The target is SecD, a preprotein translocase subunit from Pseudomonadota that helps move proteins across the bacterial inner membrane. Its site combines a largely hydrophobic helical surface with an exposed strand edge.

Target sequence, possibly a single domain: MRAEQLLPDDQDRLDAGDTTIRKGTVGAFLINARVLTDPHASTDERARAEADVLDALPALRALGLFDVLDVRDRALRAWLDAH

Starting minibinder of 84 residues: PRRRYSPARAAIFSFFRRNLSSPRLRALVRNIAGDDDDVDDDAAIERAIDLLRGPFLPPPDADGDDDEEARLFARLLFRYFRPR

The two are predicted to dock like this:
Amino acid sequence: MRAEQLLPDDQDRLDAGDTTIRKGTVGAFLINARVLTDPHASTDERARAEADVLDALPALRALGLFDVLDVRDRALRAWLDAH
Amino acid sequence: PRRRYSPARAAIFSFFRRNLSSPRLRALVRNIAGDDDDVDDDAAIERAIDLLRGPFLPPPDADGDDDEEARLFARLLFRYFRPR
């Protein structure tokens, strides 16, 4: 499979109202969620993951992701709801 | 190669396909697919998965198994999300 076969139909972003959703937004959230739920993550790793999730929250909400899916992790769900 | 449909990729696809009865999820999938009515629901789901996942997880091996990337995405998706 060539990159062009994936990319010609691929827009790097999707507009949802006044919010732009970039390719990989859900994947990035899942990586950051892994850090936020990892008891061995350093303070710096955790802070970066929190900042990255917060930066992506408008896009995740505009996508409607949380309208159709619940976050399983109770602490993570509460943290997201507080922001 | 036939790695585009591993068991992990099939599980991710089935997750979305099984939940298309949700009008919100269907609208999300169709919107991501570019509002092309000629694209059936199955193709729209594949486009949506590719956009949402992206190439965000480099394969652990450079000639890596696309299946490993799909397995990691599926593992994380199912670990952290459930349908409402």

All structures and outcomes here are computed rather than measured, with each effect judged by comparing predicted interfaces. Mutations are always made in the binder, on the best design so far, called the parent sequence.

## Round 1

Binder Arg53 grazes target Gly24 and Gly27, while binder Phe81 nestles among target Phe29, Leu30, Leu65, Phe66, Leu69 and Val71. What do p.Arg53Asn and p.Phe81Gly do?

The variant ranks far worse and is dropped. It cannot be placed reliably on the target. Glycine probably leaves a hydrophobic pocket empty, although neither mutation is tested alone.

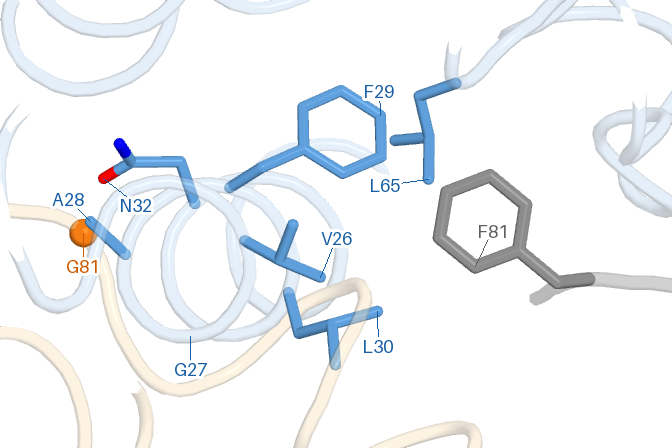
The p.Phe81Gly mutation is overlaid on the parent pose, with the old side chain gray, the new residue orange, and target residues including Phe29, Leu30 and Leu65 blue. Only one of the repeated predictions is pictured each time, with dashes for its possible hydrogen bonds; only those that persist from model to model count as bonds in the text.

## Round 2

In binder helix 2, Asn31 only brushes target Leu14. How does p.Asn31Arg fare?

Predicted binding is stronger, and this becomes the parent sequence. Arginine lies against target Leu63 and hydrogen-bonds to the backbone of target Ala62 and Leu63, which asparagine is probably too short to reach.

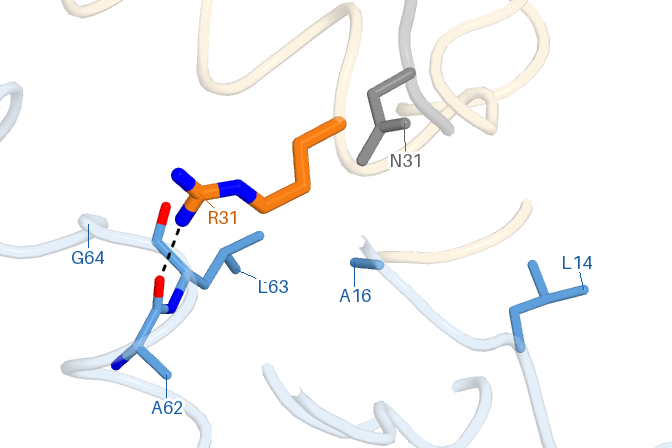
The p.Asn31Arg mutation appears with target Leu14, Ala62 and Leu63.

## Round 3

Leu76, in binder helix 4, rests on target Leu30. What follows from p.Leu76Glu?

This poorer predicted binder is set aside. Glutamate hardly meets target Leu30, and binder Tyr80 loses its hydrogen bond to target Thr37. A charge likely suits this hydrophobic patch badly.

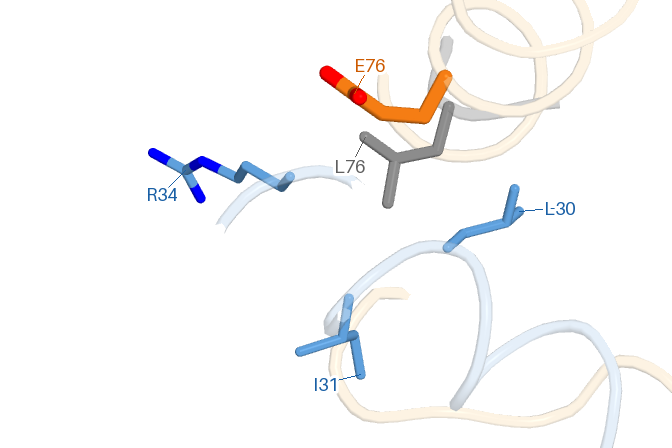
Target Leu30, Ile31 and Arg34 are shown with p.Leu76Glu.

## Round 4

Binder Arg31 bonds to the backbone of target Ala62 and Leu63. In the binder's strand, Arg82 pairs backbones with target Asp70 and touches target Arg72. How do p.Arg31Trp and p.Arg82His rank?

They rank far worse and are discarded. No dependable complex emerges, so the cause could be the loss of either arginine or of both.

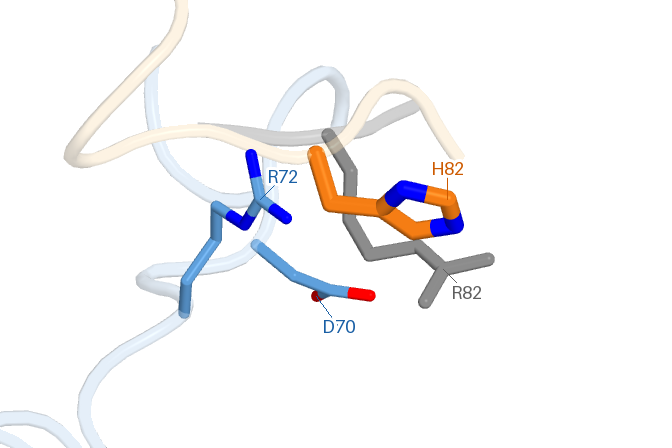
The p.Arg82His mutation appears with target Asp70 and Arg72.

## Round 5

In binder helix 4, Phe73 contacts target Leu30 and Arg79 skims target Arg72. What comes of p.Phe73Ile with p.Arg79Leu?

Predicted binding is weaker, so the parent sequence stays. Ile73 meets target Gly27 and Ile31 instead, and Leu79 remains peripheral. Binder Leu28 and Arg31 both lose contacts, suggesting a shifted fit that cannot be assigned to either mutation.

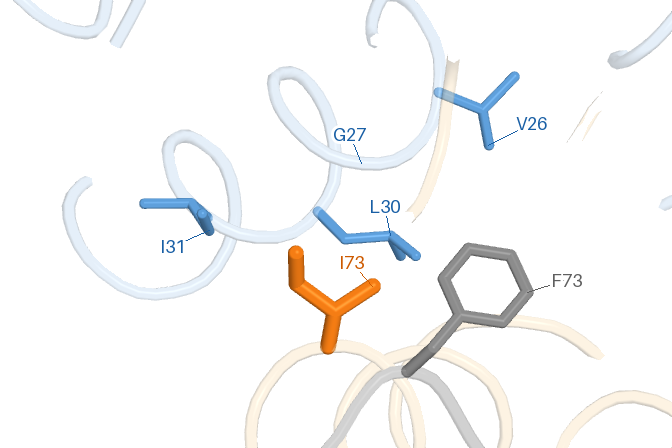
Target Gly27, Leu30 and Ile31 are shown with p.Phe73Ile.

## Round 6

Pro55, in a binder loop, lies against target Leu6 and Leu7. What does p.Pro55Trp do?

It gives a far poorer predicted binder, which is dropped. Its placement is uncertain; the loop may need proline's rigidity or lack room for tryptophan.

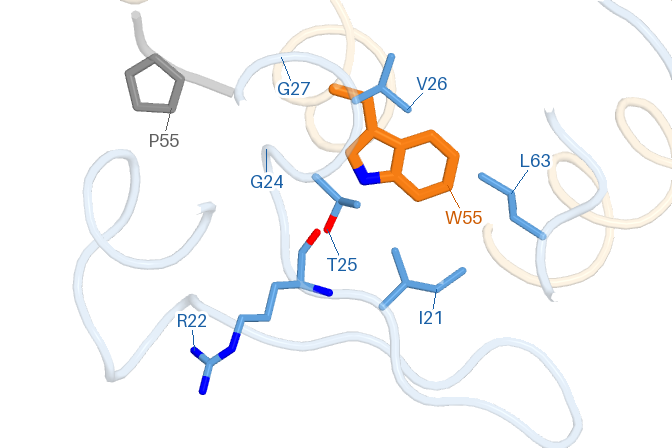
Overlaid on the parent pose, p.Pro55Trp appears with target Ile21, Gly24 and Val26.

## Round 7

Leu51, in binder helix 3, touches target Leu14 and Lys23 and shares a backbone hydrogen bond with target Gly24. Binder Arg82 meets target Asp70 and Arg72. How do p.Leu51Arg and p.Arg82Val fare?

Predicted binding is far weaker, and neither is kept. No reliable arrangement is found. Adding charge at a hydrophobic contact and shortening the strand residue are both plausible causes.

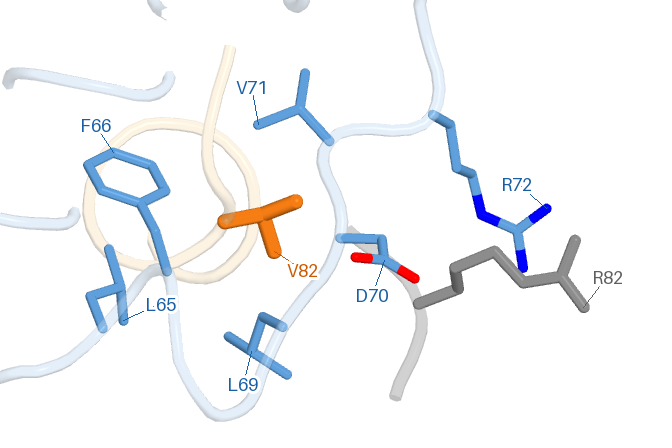
Overlaid on the parent pose, p.Arg82Val appears with target Asp70, Val71 and Arg72.

## Round 8

Binder Arg31 donates hydrogen bonds to the backbone of target Ala62 and Leu63. Where does p.Arg31Lys rank?

It ranks about level, and the parent sequence keeps arginine. Lysine retains the bond to target Ala62 and touches target Ala16, suggesting that either long, positive donor can serve.

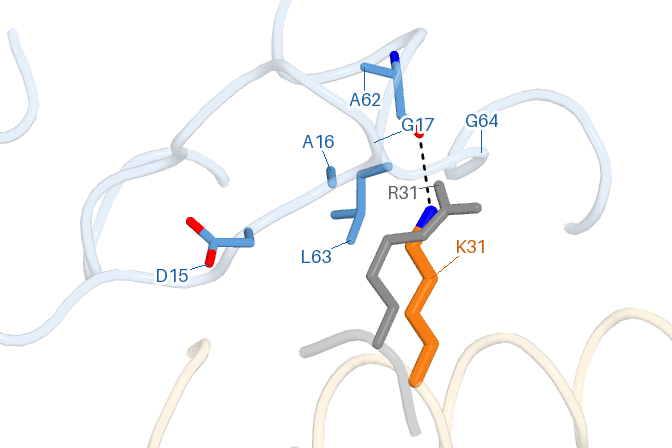
Target Ala16, Ala62 and Leu63 are shown with p.Arg31Lys.

## Round 9

Binder Arg82 pairs backbones with target Asp70 and lies along target Arg72. What happens with p.Arg82Tyr?

The variant ranks far worse and is set aside. It has no trustworthy pose to inspect, but this single mutation implies that the arginine side chain matters, perhaps through its flexibility or its charge near target Asp70.

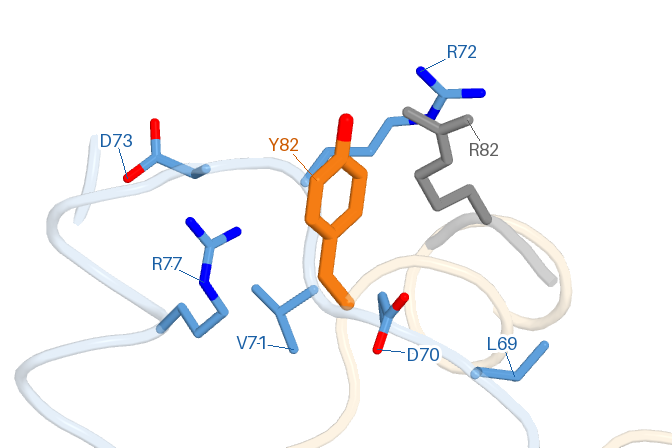
Overlaid on the parent pose, p.Arg82Tyr appears with target Asp70, Arg72 and Arg77.

## Round 10

In binder helix 2, Leu25 touches target Val68, and Leu28 touches target Leu63 and Leu65. What do p.Leu25Met and p.Leu28Phe produce?

They produce a better predicted binder, and both carry forward. Met25 still meets target Val68, while Phe28 keeps leucine's partners and adds target Gly64 and Val68. The ring may cover this hydrophobic surface more fully, though its contribution is not isolated.

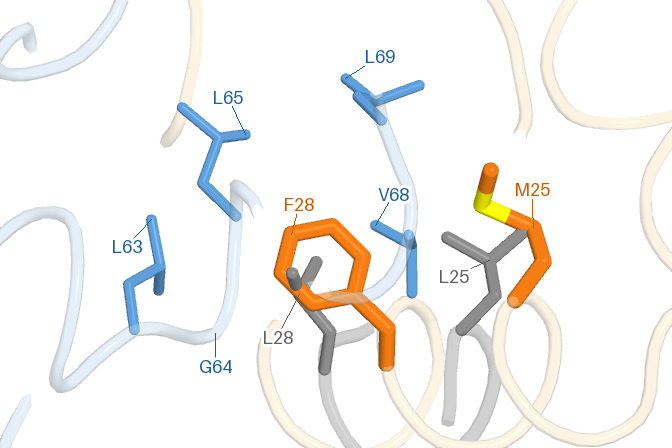
Both p.Leu28Phe and p.Leu25Met appear with target Leu63, Gly64, Leu65 and Val68.

## Round 11

Tyr80, in binder helix 4, contacts target Leu30, Ala33, Arg34 and Asp73 and hydrogen-bonds to target Thr37. The binder's terminal Arg84 runs along target Phe66 to Asp70, forming a salt bridge with the latter. How do p.Tyr80Phe and p.Arg84Val compare?

Predicted binding is essentially unchanged, and the parent sequence stands. Phe80 preserves most ring contacts, and Val84 keeps a backbone bond to target Val68. The hydroxyl and salt bridge seem dispensable, perhaps helped by binder Arg79 now bonding to target Thr37.

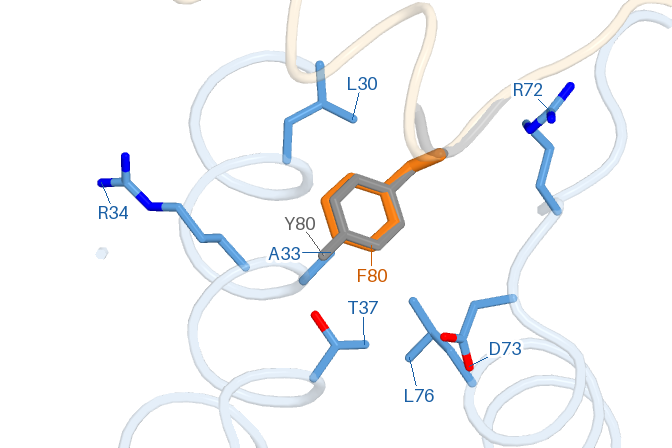
Target Leu30, Ala33, Arg34 and Thr37 are shown with p.Tyr80Phe.

## Round 12

Arg53, in binder helix 3, scarcely reaches target Gly24. What is the effect of p.Arg53Phe?

The design ranks about the same and is not adopted. The ring meets target Val26 and Leu30, but these added contacts bring no evident benefit.

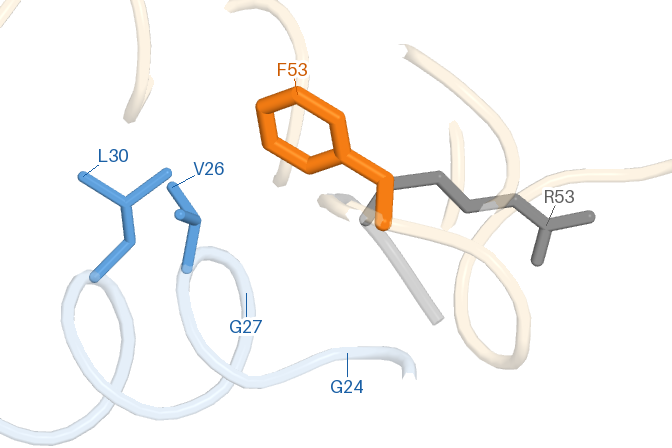
The p.Arg53Phe mutation appears with target Gly24, Val26 and Leu30.

## Round 13

In binder helix 4, Leu72 leans on target Arg34, and Tyr80 spans target Leu30, Ala33, Arg34, Thr37 and Asp73. What follows from p.Leu72Glu with p.Tyr80Leu?

The pair ranks worse and is dropped. Glu72 forms a salt bridge with target Arg34, but the Leu80 side chain reaches only target Leu30 and Ala33. Losing the ring's coverage may outweigh the new charge pairing.

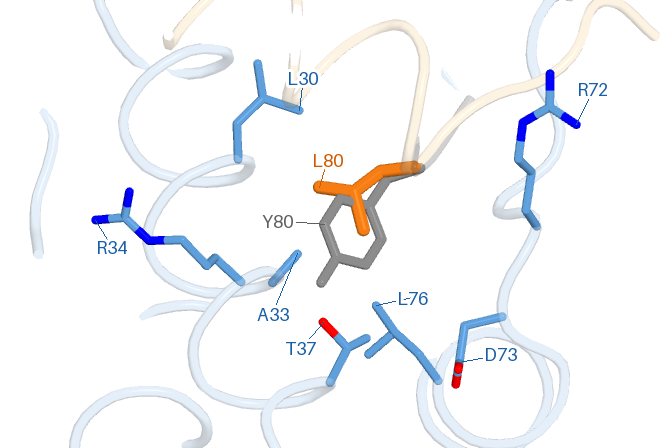
Target Leu30, Ala33, Arg34 and Thr37 are shown with p.Tyr80Leu.

## Round 14

Arg24, in binder helix 2, grazes target Asp67 and Val68, while binder Tyr80 covers the target helix from Leu30 to Thr37. How do p.Arg24Lys and p.Tyr80Arg fare?

Predicted binding is far weaker, so neither is retained. Lys24 stays marginal. Arg80 keeps tyrosine's hydrogen bonds but loses packing against target Arg34, Thr37 and Asp73. Trading a ring for positive charge near target Arg34 is the likelier cause, though untested alone.

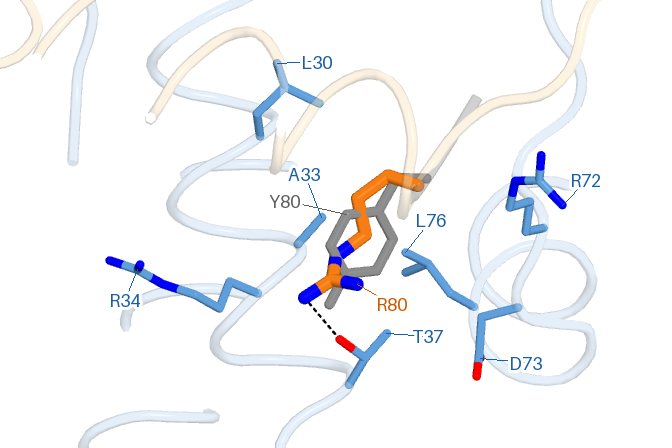
The p.Tyr80Arg mutation appears with target Arg34, Thr37 and Arg72.

## Round 15

Phe15, in binder helix 1, touches target Leu69, and binder Asp50 brushes target Lys23. What do p.Phe15Met and p.Asp50Lys do?

They give a comparable predicted binder, leaving the parent sequence in place. Both positions keep their contacts, so methionine can apparently replace the ring here.

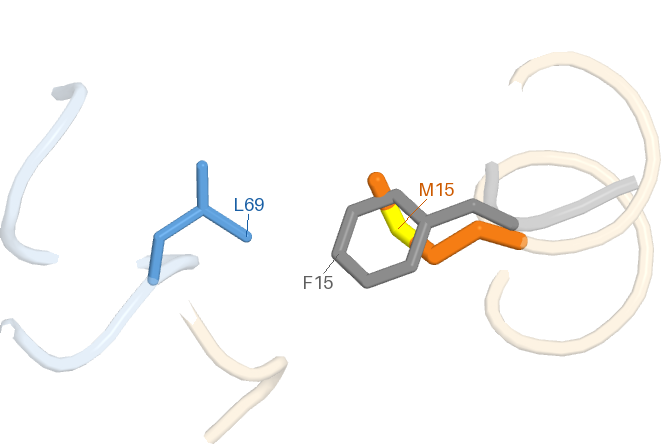
Target Leu69 is shown with p.Phe15Met.

## Round 16

Binder Arg53 skims target Gly24, and Leu77, in binder helix 4, only just reaches target Leu30. Where do p.Arg53Phe and p.Leu77Phe rank?

Together they rank better and enter the parent sequence. Phe53 rests on target Val26, while Phe77 lightly touches target Leu30 and Leu69. Since p.Arg53Phe alone is neutral, Phe77 seems responsible, by itself or with Phe53, although its faint contacts do not explain why.

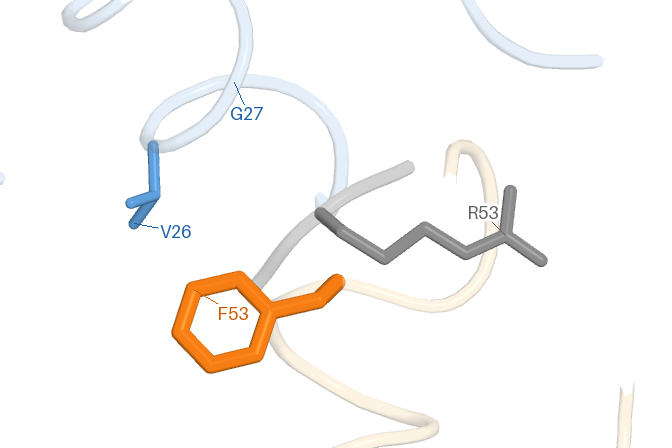
The p.Arg53Phe mutation appears with target Val26 and Gly27.

## Round 17

Binder Leu51 contacts target Leu14, and binder Phe73 contacts target Leu30. What comes of p.Leu51Phe with p.Phe73Val?

Predicted binding is stronger, and both are kept. Phe51 spreads across target Arg13, Leu14, Ile21, Arg22 and Lys23 and forms a backbone bond with target Gly24. Val73 merely brushes target Leu30 and Ile31. Less bulk at one position may let the larger ring settle at the other.

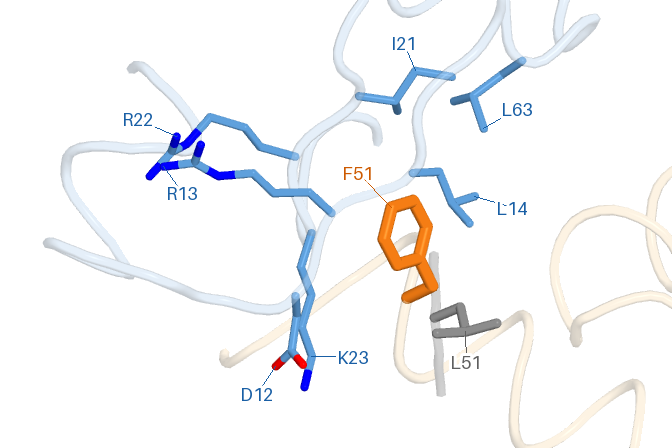
Target Arg13, Leu14, Ile21 and Lys23 are shown with p.Leu51Phe.

## Round 18

Binder Val73 makes glancing contact with target Leu30 and Ile31. What happens with p.Val73Phe?

The result is a far poorer predicted binder, so valine stays. The ring presses on target Gly27 and Leu30, while binder Leu52, Leu76 and Phe77 lose hydrophobic contacts. Earlier parent sequences tolerate Phe73, so it probably disturbs the fit once rings such as binder Phe51 and Phe77 are present.

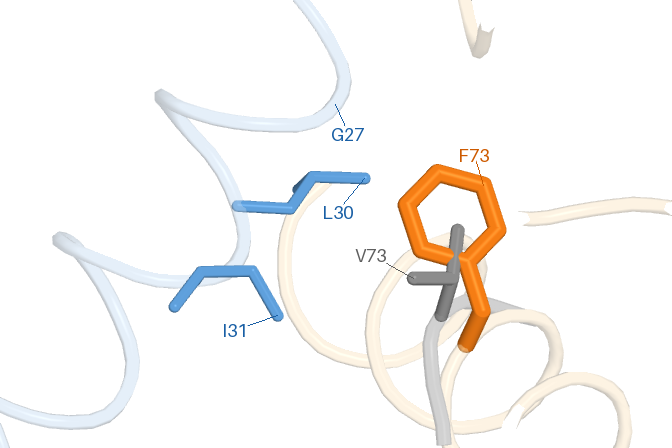
The p.Val73Phe mutation appears with target Gly27, Leu30 and Ile31.

## What this target wants

The best design, from round 17, ranks far better than the start and has a confidently predicted interface. It carries p.Leu25Met, p.Leu28Phe, p.Asn31Arg, p.Leu51Phe, p.Arg53Phe, p.Phe73Val and p.Leu77Phe.

Final sequence: PRRRYSPARAAIFSFFRRNLSSPRMRAFVRRIAGDDDDVDDDAAIERAIDFLFGPFLPPPDADGDDDEEARLVARLFFRYFRPR

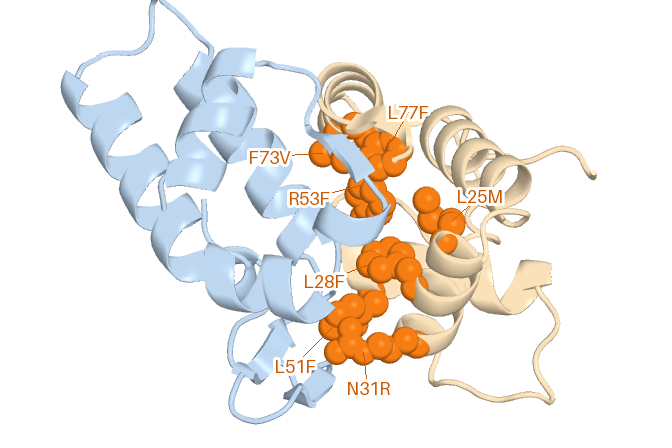
The final complex shows the target in pale blue and the binder in pale orange, with side chains that differ from the start as orange spheres.

The predictions favor broad hydrophobic coverage alongside backbone pairing with the target's strand. Near that strand, the binder does best with an aromatic residue at 80, Phe81 in the hydrophobic pocket and arginine at 82. Around target Ala62 to Val68, they favor binder Met25 with Phe28, plus a long, positive hydrogen-bond donor at 31. Elsewhere in the binder, they favor Pro55, a hydrophobic Leu76, Phe53 with Phe77, and Phe51 with the small Val73.

Binder changes to avoid are glutamate at 76, tryptophan at 55, tyrosine at 82, and phenylalanine at 73 once the other rings are in place. Paired mutations also argue, less directly, against other replacements of Arg82 and against removing the ring at 80 or 81.